The target is a DUF1330 domain-containing protein from Paenibacillaceae.

Target sequence: MNAYALMVEYRIEEEARADYLALIGRLAEGGVPVSLYEGTDQPNLFVEIWPAASEEEARACQEERLSERSPWVGIGGMVAGGRSRIHAWTFKPSLGRRPLA

Starting binder sequence: SKYREEAREYVRESQSKLDRGEELSFREVFRILYAVMDYISILIMEGELPRELIEEMMRLLRSLRERYGGKKERIRERIEQALRILDALQ

This is the structural model for those sequences.
Amino acid sequence: MNAYALMVEYRIEEEARADYLALIGRLAEGGVPVSLYEGTDQPNLFVEIWPAASEEEARACQEERLSERSPWVGIGGMVAGGRSRIHAWTFKPSLGRRPLA
Amino acid sequence: SKYREEAREYVRESQSKLDRGEELSFREVFRILYAVMDYISILIMEGELPRELIEEMMRLLRSLRERYGGKKERIRERIEQALRILDALQ
Repeated sequence: MNAYALMVEYRIEEEARADYLALIGRLAEGGVPVSLYEGTDQPNLFVEIWPAASEEEARACQEERLSERSPWVGIGGMVAGGRSRIHAWTFKPSLGRRPLA
Repeated sequence: SKYREEAREYVRESQSKLDRGEELSFREVFRILYAVMDYISILIMEGELPRELIEEMMRLLRSLRERYGGKKERIRERIEQALRILDALQ
């Protein structure tokens, strides 16, 4: 059960959009357990959600995802404002959530 | 991997354009920069980014910096970012 998560958020420069989508498509084909979203009202704002089983796993995922040796490093060259504008947070399950089923 | 040989050919052709003095538009410069970043990521994923290809990529980026880095801040910034990434991989 993967109740924790790493969230990574950034804006992609408009001129890099085509290259970004091609790269992200190739990286995702590797069976990587990431879910990708784009803002409905904020074009080129992208969010990655990486599931994790624990806080420790989420933090390790964060270190790996942001490493310059990661296959995801190429995205940093496409981010508006540069790699420093990639934002990442880890999340734990919240006790305030009520299940529907 | 076919991407390793494809990347090598792309980098060498791009370098050849610069060596001939071919003038590139800013759009073409950005295309080269983003293509190099794509190849870096894909080849890291496949474990197939050899040192000599890294050196060829760095040479291309330094050539682009020399020719275009003073003409547009965003080009200079992206080249320097790419060079830092490649340097960290050596």

Every structure, and every gain, loss or tie described here, is computed rather than measured.

In the Phe30Leu variant, predicted recognition of the target is essentially intact. Neither side chain at this spot on the binder's second helix keeps a lasting contact with the target, so the swap probably has little to disturb. The starting sequence remains our working design.

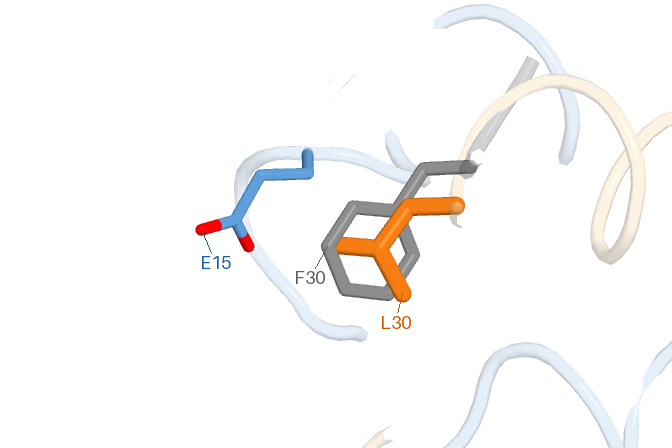
Phe30Leu near target Glu15, with the old side chain in gray, the new one in orange and the target in blue. Throughout, dashed lines are the polar contacts of just the one model drawn; a bond that most other predictions lack is treated as absent in the text.

With Tyr34Asn, the binder likely ranks far below the working design. Tyr34, on the same helix, hydrogen-bonds to target Glu13 and lies against Glu15, Ala16, Asp19 and Met78. The variant has no reliable modelled placement, but asparagine is presumably too small to cover that patch. We keep tyrosine.

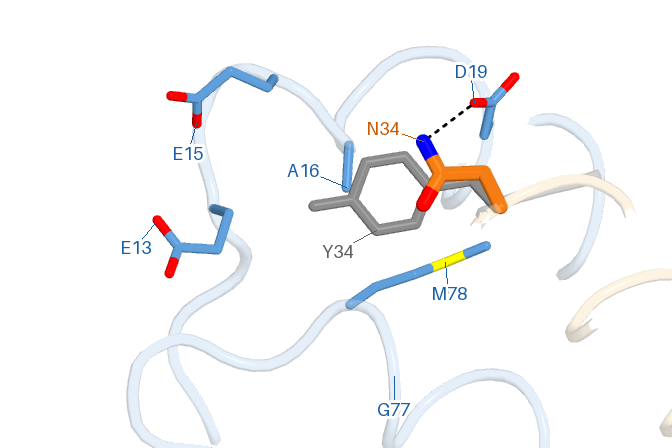
Tyr34Asn with target Glu13, Glu15, Ala16, Asp19 and Met78.

Per the model, Arg78Tyr probably impairs recognition severely. From the binder's fourth helix, Arg78 forms a salt bridge with target Glu13 and hydrogen-bonds to the backbone of Gly77 and Val79. A stiff, bulky ring may fit poorly against that backbone, although the variant's position is too uncertain to tell. Arginine stays.

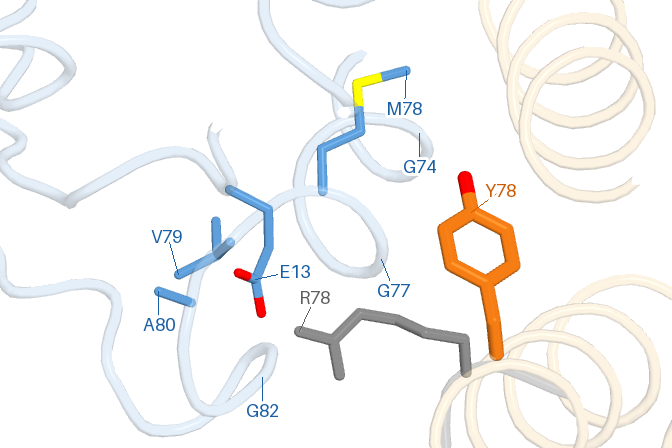
Arg78Tyr with target Glu13, Gly77 and Val79.

What Gln81Arg does to predicted binding is weaken it sharply. Gln81, a turn further along, hydrogen-bonds to the backbone of target Gly76 and rests against Arg83. No dependable complex emerges with arginine, whose length and positive charge may both be unwelcome beside the target's own arginine. We set it aside.

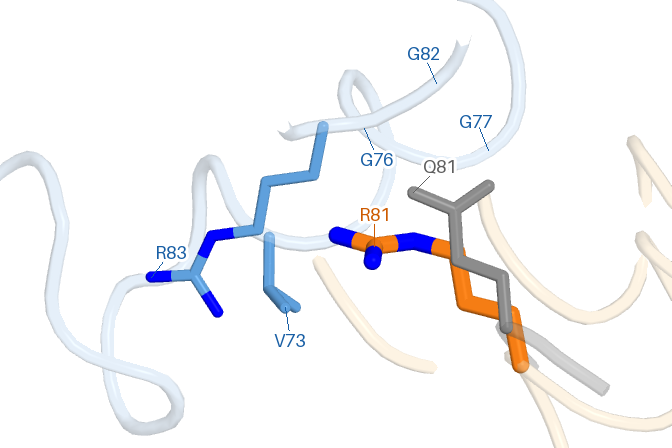
Gln81Arg with target Gly76 and Arg83.

Under Ile40Gln, binding is expected to be much worse. Ile40, on the second helix, only grazes target Val73, and the variant cannot be placed with confidence. So faint a contact does not explain so large a loss. Isoleucine stays.

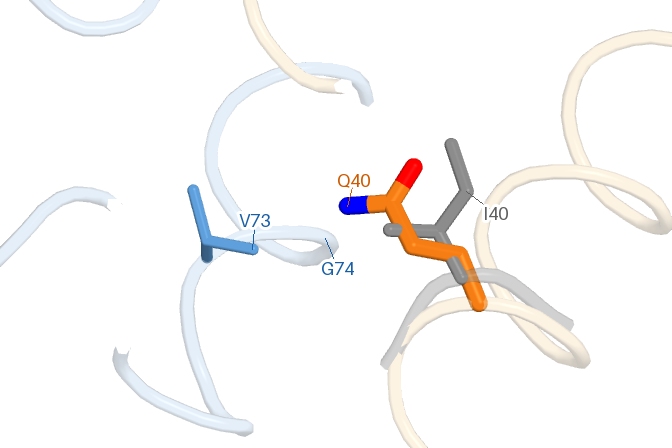
Ile40Gln with target Val73 and Gly74.

In the Tyr34Arg variant, predicted recognition is far poorer, and we discard it. Arginine might seem a natural partner for target Glu13, Glu15 and Asp19, yet it yields no trustworthy arrangement. Taken with the asparagine result, this suggests that the patch wants the broad, flat face of a ring.

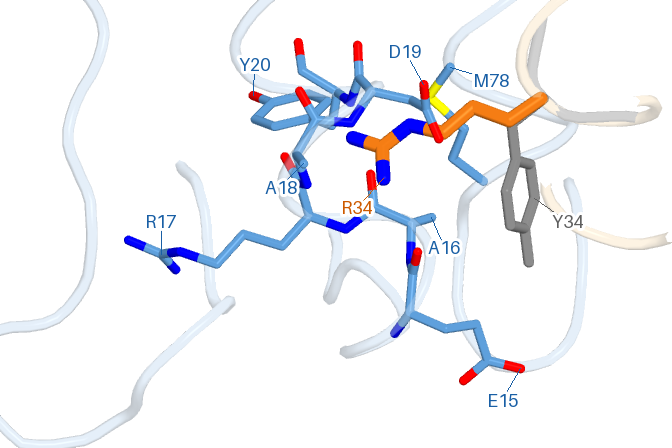
Tyr34Arg, laid onto the earlier design's pose, with target Glu15, Ala16, Asp19 and Met78.

With Leu89Glu, the binder likely falls below the working design. Leu89, near the end of the fourth helix, leans on target Arg69. Glutamate could in principle pair with that arginine, but the model finds no convincing way to seat the variant. Nonpolar contact may matter more here, and we keep leucine.

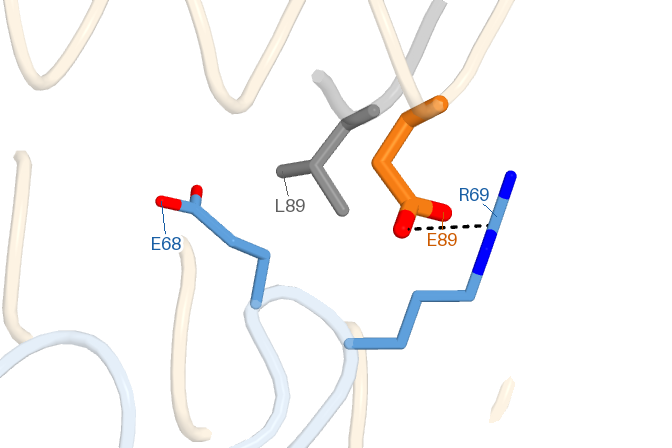
Leu89Glu with target Glu68 and Arg69.

Per the model, Met45Glu probably does heavy damage to recognition. Met45, on the second helix, nestles against target Leu27 and Pro71. The variant's placement is unresolved, but putting a charge against those nonpolar side chains would plausibly cost water contacts with nothing in return. Methionine stays.

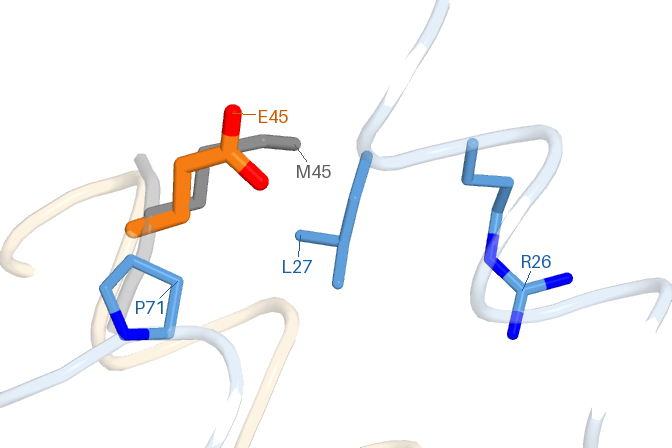
Met45Glu with target Arg26, Leu27 and Pro71.

What Ser41Asn does to binding, in the prediction, is weaken it greatly. Ser41 sits mid-interface, touching target Leu23 and hydrogen-bonding to the backbone of Pro71 and Gly74. Asparagine can make hydrogen bonds too, but it gives no credible complex, perhaps because the space is too tight. We keep serine.

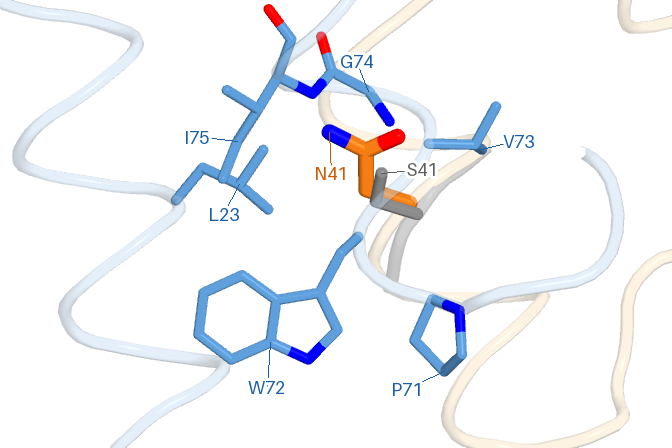
Ser41Asn, laid onto the earlier design's pose, with target Leu23, Pro71 and Gly74.

Under Gln81Thr, predicted binding is worse. Threonine is short and branches close to the helix, so it may not reach target Gly76 and Arg83 as glutamine does. That is only an inference, since the variant's geometry is uncertain. The working design is still the starting sequence.

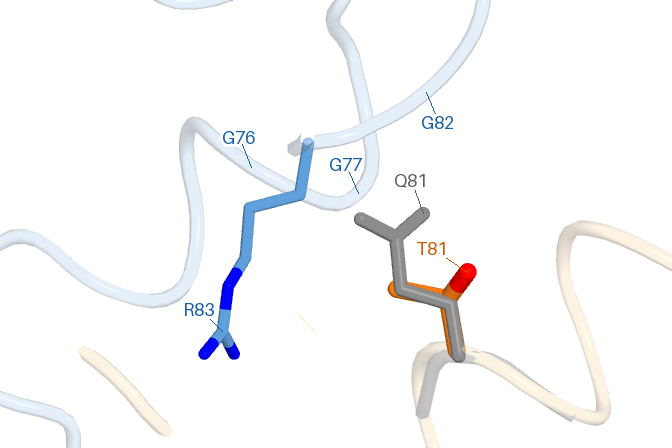
Gln81Thr with target Gly76 and Arg83.

In the Gln81Asn variant, predicted recognition is better. Asparagine gives up the bond to the backbone of target Gly76 and hydrogen-bonds to Arg83. Nearby, binder Arg84 gains a salt bridge with target Glu68 and a contact with Arg83, while binder Arg78 takes up packing against Gly77 and Met37 loses it. Keeping the amide but shortening it by one carbon may let this helix settle more comfortably. Gln81Asn enters the working design.

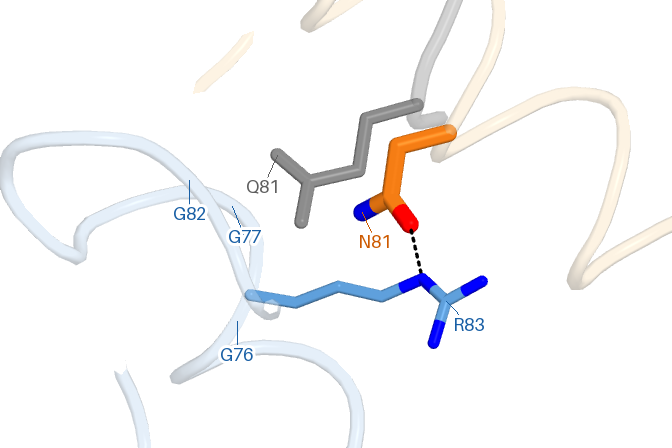
Gln81Asn with target Gly76, Gly77 and Arg83.

With Asp38Phe, the binder likely ranks far above the working design. Asp38, on the second helix, forms a salt bridge with target Arg26, whereas phenylalanine lies against Ala22 and Leu23. Binder Met37 regains target Gly77, though Tyr34 loses its hydrogen bond to Glu13, and Ile44 and Ala88 slip off target Ser70 and Glu68. Covering a nonpolar patch seems to be worth much more than the ion pair, which must compete with water. We carry Asp38Phe forward.

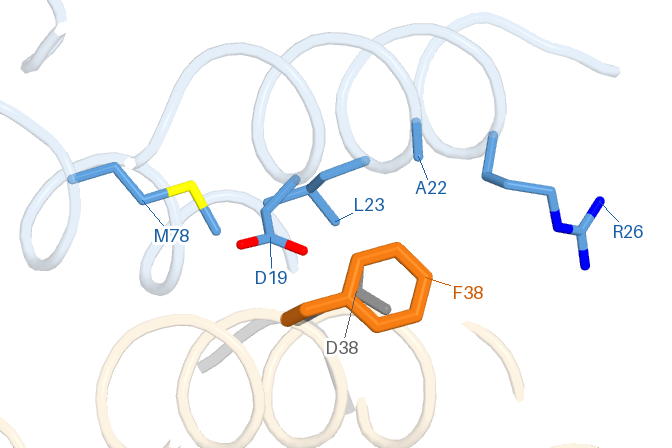
Asp38Phe with target Ala22, Leu23 and Arg26.

Per the model, Arg78Asn probably enhances recognition. Asparagine drops the salt bridge to target Glu13 and the bond to Val79, but keeps a hydrogen bond to the backbone of Gly77. Binder Arg84 also comes to rest on target Glu68. The salt bridge therefore looks dispensable, and the earlier tyrosine may have suffered from its shape, while a compact amide suits this stretch of backbone. We adopt the change.

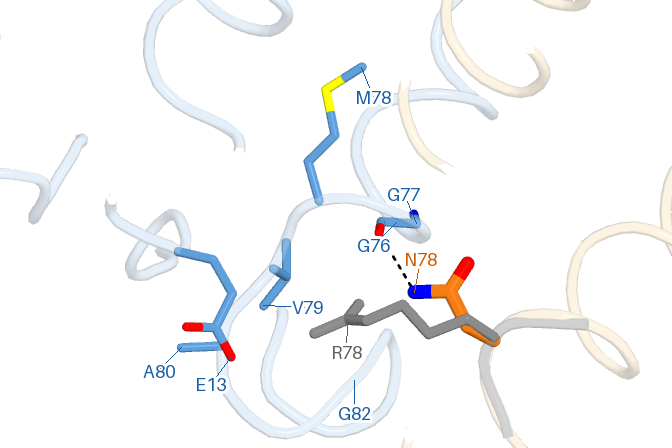
Arg78Asn with target Glu13, Gly77 and Val79.

What Ile44Pro does to modelled binding is weaken it drastically. Ile44 sits against target Pro71, and proline holds no steady contact there. Binder Ser41 also loses its bond to the Pro71 backbone, while Ile42 and Met45 let go of target Leu23 and Arg26. Proline lacks the backbone hydrogen that a helix needs, so it probably distorts this part of the second helix. Isoleucine stays.

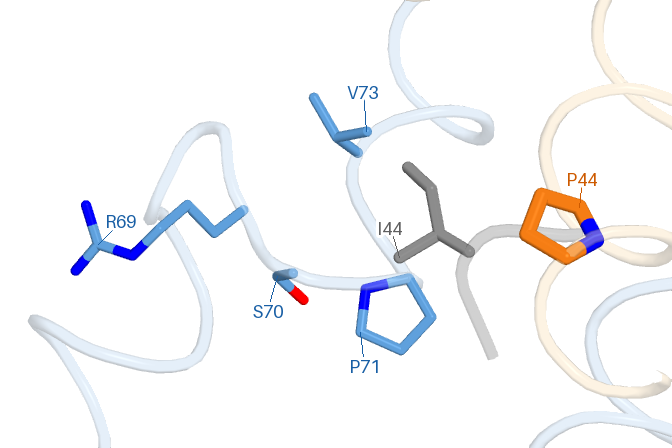
Ile44Pro with target Ser70 and Pro71.

Under Tyr34Phe, binding is predicted to be better. Tyrosine's bond to target Glu13 is already gone in the working design, and without the hydroxyl the ring adds Glu13 and Asp19 to its contacts with Glu15, Ala16 and Met78. Binder Phe30, Met37 and Ile44 pick up target Glu15, Met78 and Ser70, respectively. In exchange, binder Arg31 and Asn81 each lose a hydrogen bond, and Met45 leaves Arg26. All three substitutions at this position point to the ring as the part that matters. We keep phenylalanine.

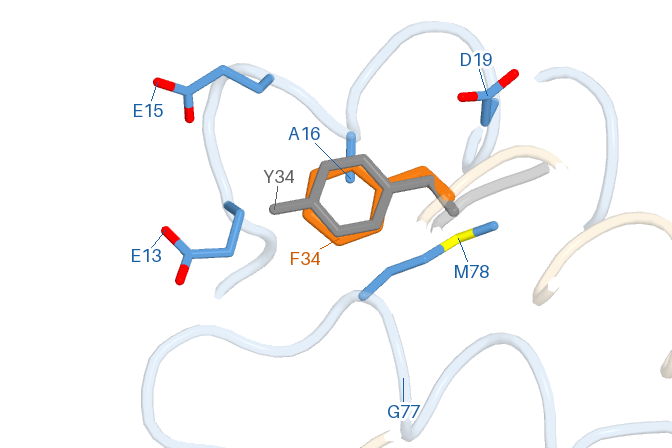
Tyr34Phe with target Glu13, Glu15, Ala16, Asp19 and Met78.

In the Asn81Trp variant, predicted recognition is poorer. Asparagine at this stage hydrogen-bonds to the backbone of target Gly76 and Arg83 and touches Gly82. Tryptophan spreads across Glu68, Val73, Gly76 and Arg83 and bonds to the Val73 backbone, and binder Glu46 gains a salt bridge with target Arg26. However, binder Phe30, Phe34 and Met37 lose target Glu15, Glu13 and Met78, respectively. The large ring may shift the binder, trading away contacts around Phe34. Asparagine stays.

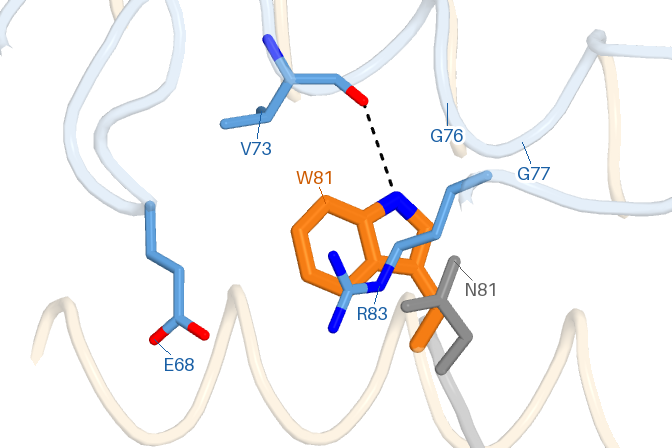
Asn81Trp, with the old binder laid onto the new pose, beside target Glu68, Val73, Gly76 and Arg83.

With Met37Gln, the binder likely ranks below the working design. Met37, on the second helix, covers target Gly74, Gly77 and Met78. Glutamine keeps both glycines and adds a bond to the Gly77 backbone, but loses Met78. Binder Asn78 and Asn81 gain hydrogen bonds, while Phe30, Phe34 and Ile44 each shed a contact. The new polar bonds apparently do not repay the lost packing, so we keep methionine.

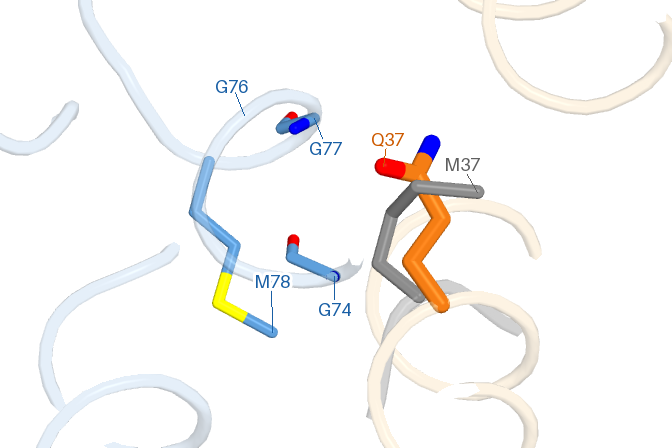
Met37Gln with target Gly74, Gly77 and Met78.

The best design overall is thus Tyr34Phe + Asp38Phe + Arg78Asn + Gln81Asn. It is predicted to bind far better than the starting sequence, with a confidently modelled interface.

Final binder sequence: SKYREEAREYVRESQSKLDRGEELSFREVFRILFAVMFYISILIMEGELPRELIEEMMRLLRSLRERYGGKKERIRENIENALRILDALQ

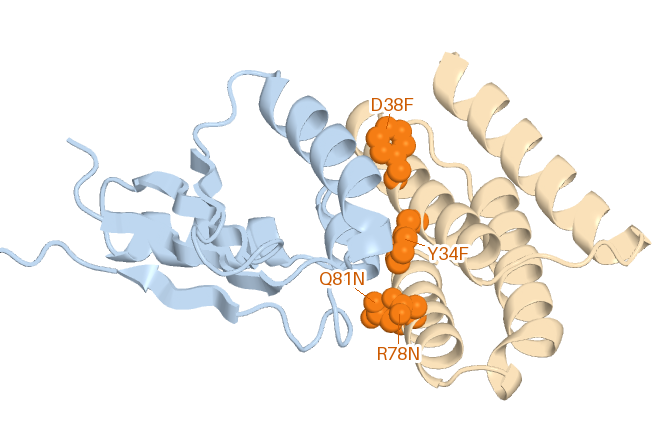
The whole final complex, with the target in pale blue, the binder in pale orange and the side chains that differ from the start as orange spheres.

So what does this target want? The predictions favor a largely nonpolar face on the binder's second helix. That means phenylalanine at 34, over target Glu15, Ala16 and Met78, and another at 38, over Ala22 and Leu23. It means Met37 against the target's Gly74, Gly77 and Met78, and Ile44 and Met45 around its Pro71. Among them belongs the small Ser41, bonding to target backbone.

On the fourth helix, the predictions favor compact amides. In the final model, Asn78 hydrogen-bonds to target Glu13, and Asn81 to the backbone of Gly76 and Arg83. Leucine is preferred to glutamate at 89. Binder Arg74 pairs with target Glu13 and Glu15, and Ile85 covers Val73, although neither is varied here.

The predictions disfavor polar or charged replacements at 34, 37, 40 and 45, extra bulk at 41, large rings at 78 and 81, arginine or threonine at 81, and proline within the second helix. Above all, they favor a snug fit over adding a charge simply because the target offers an opposite one nearby.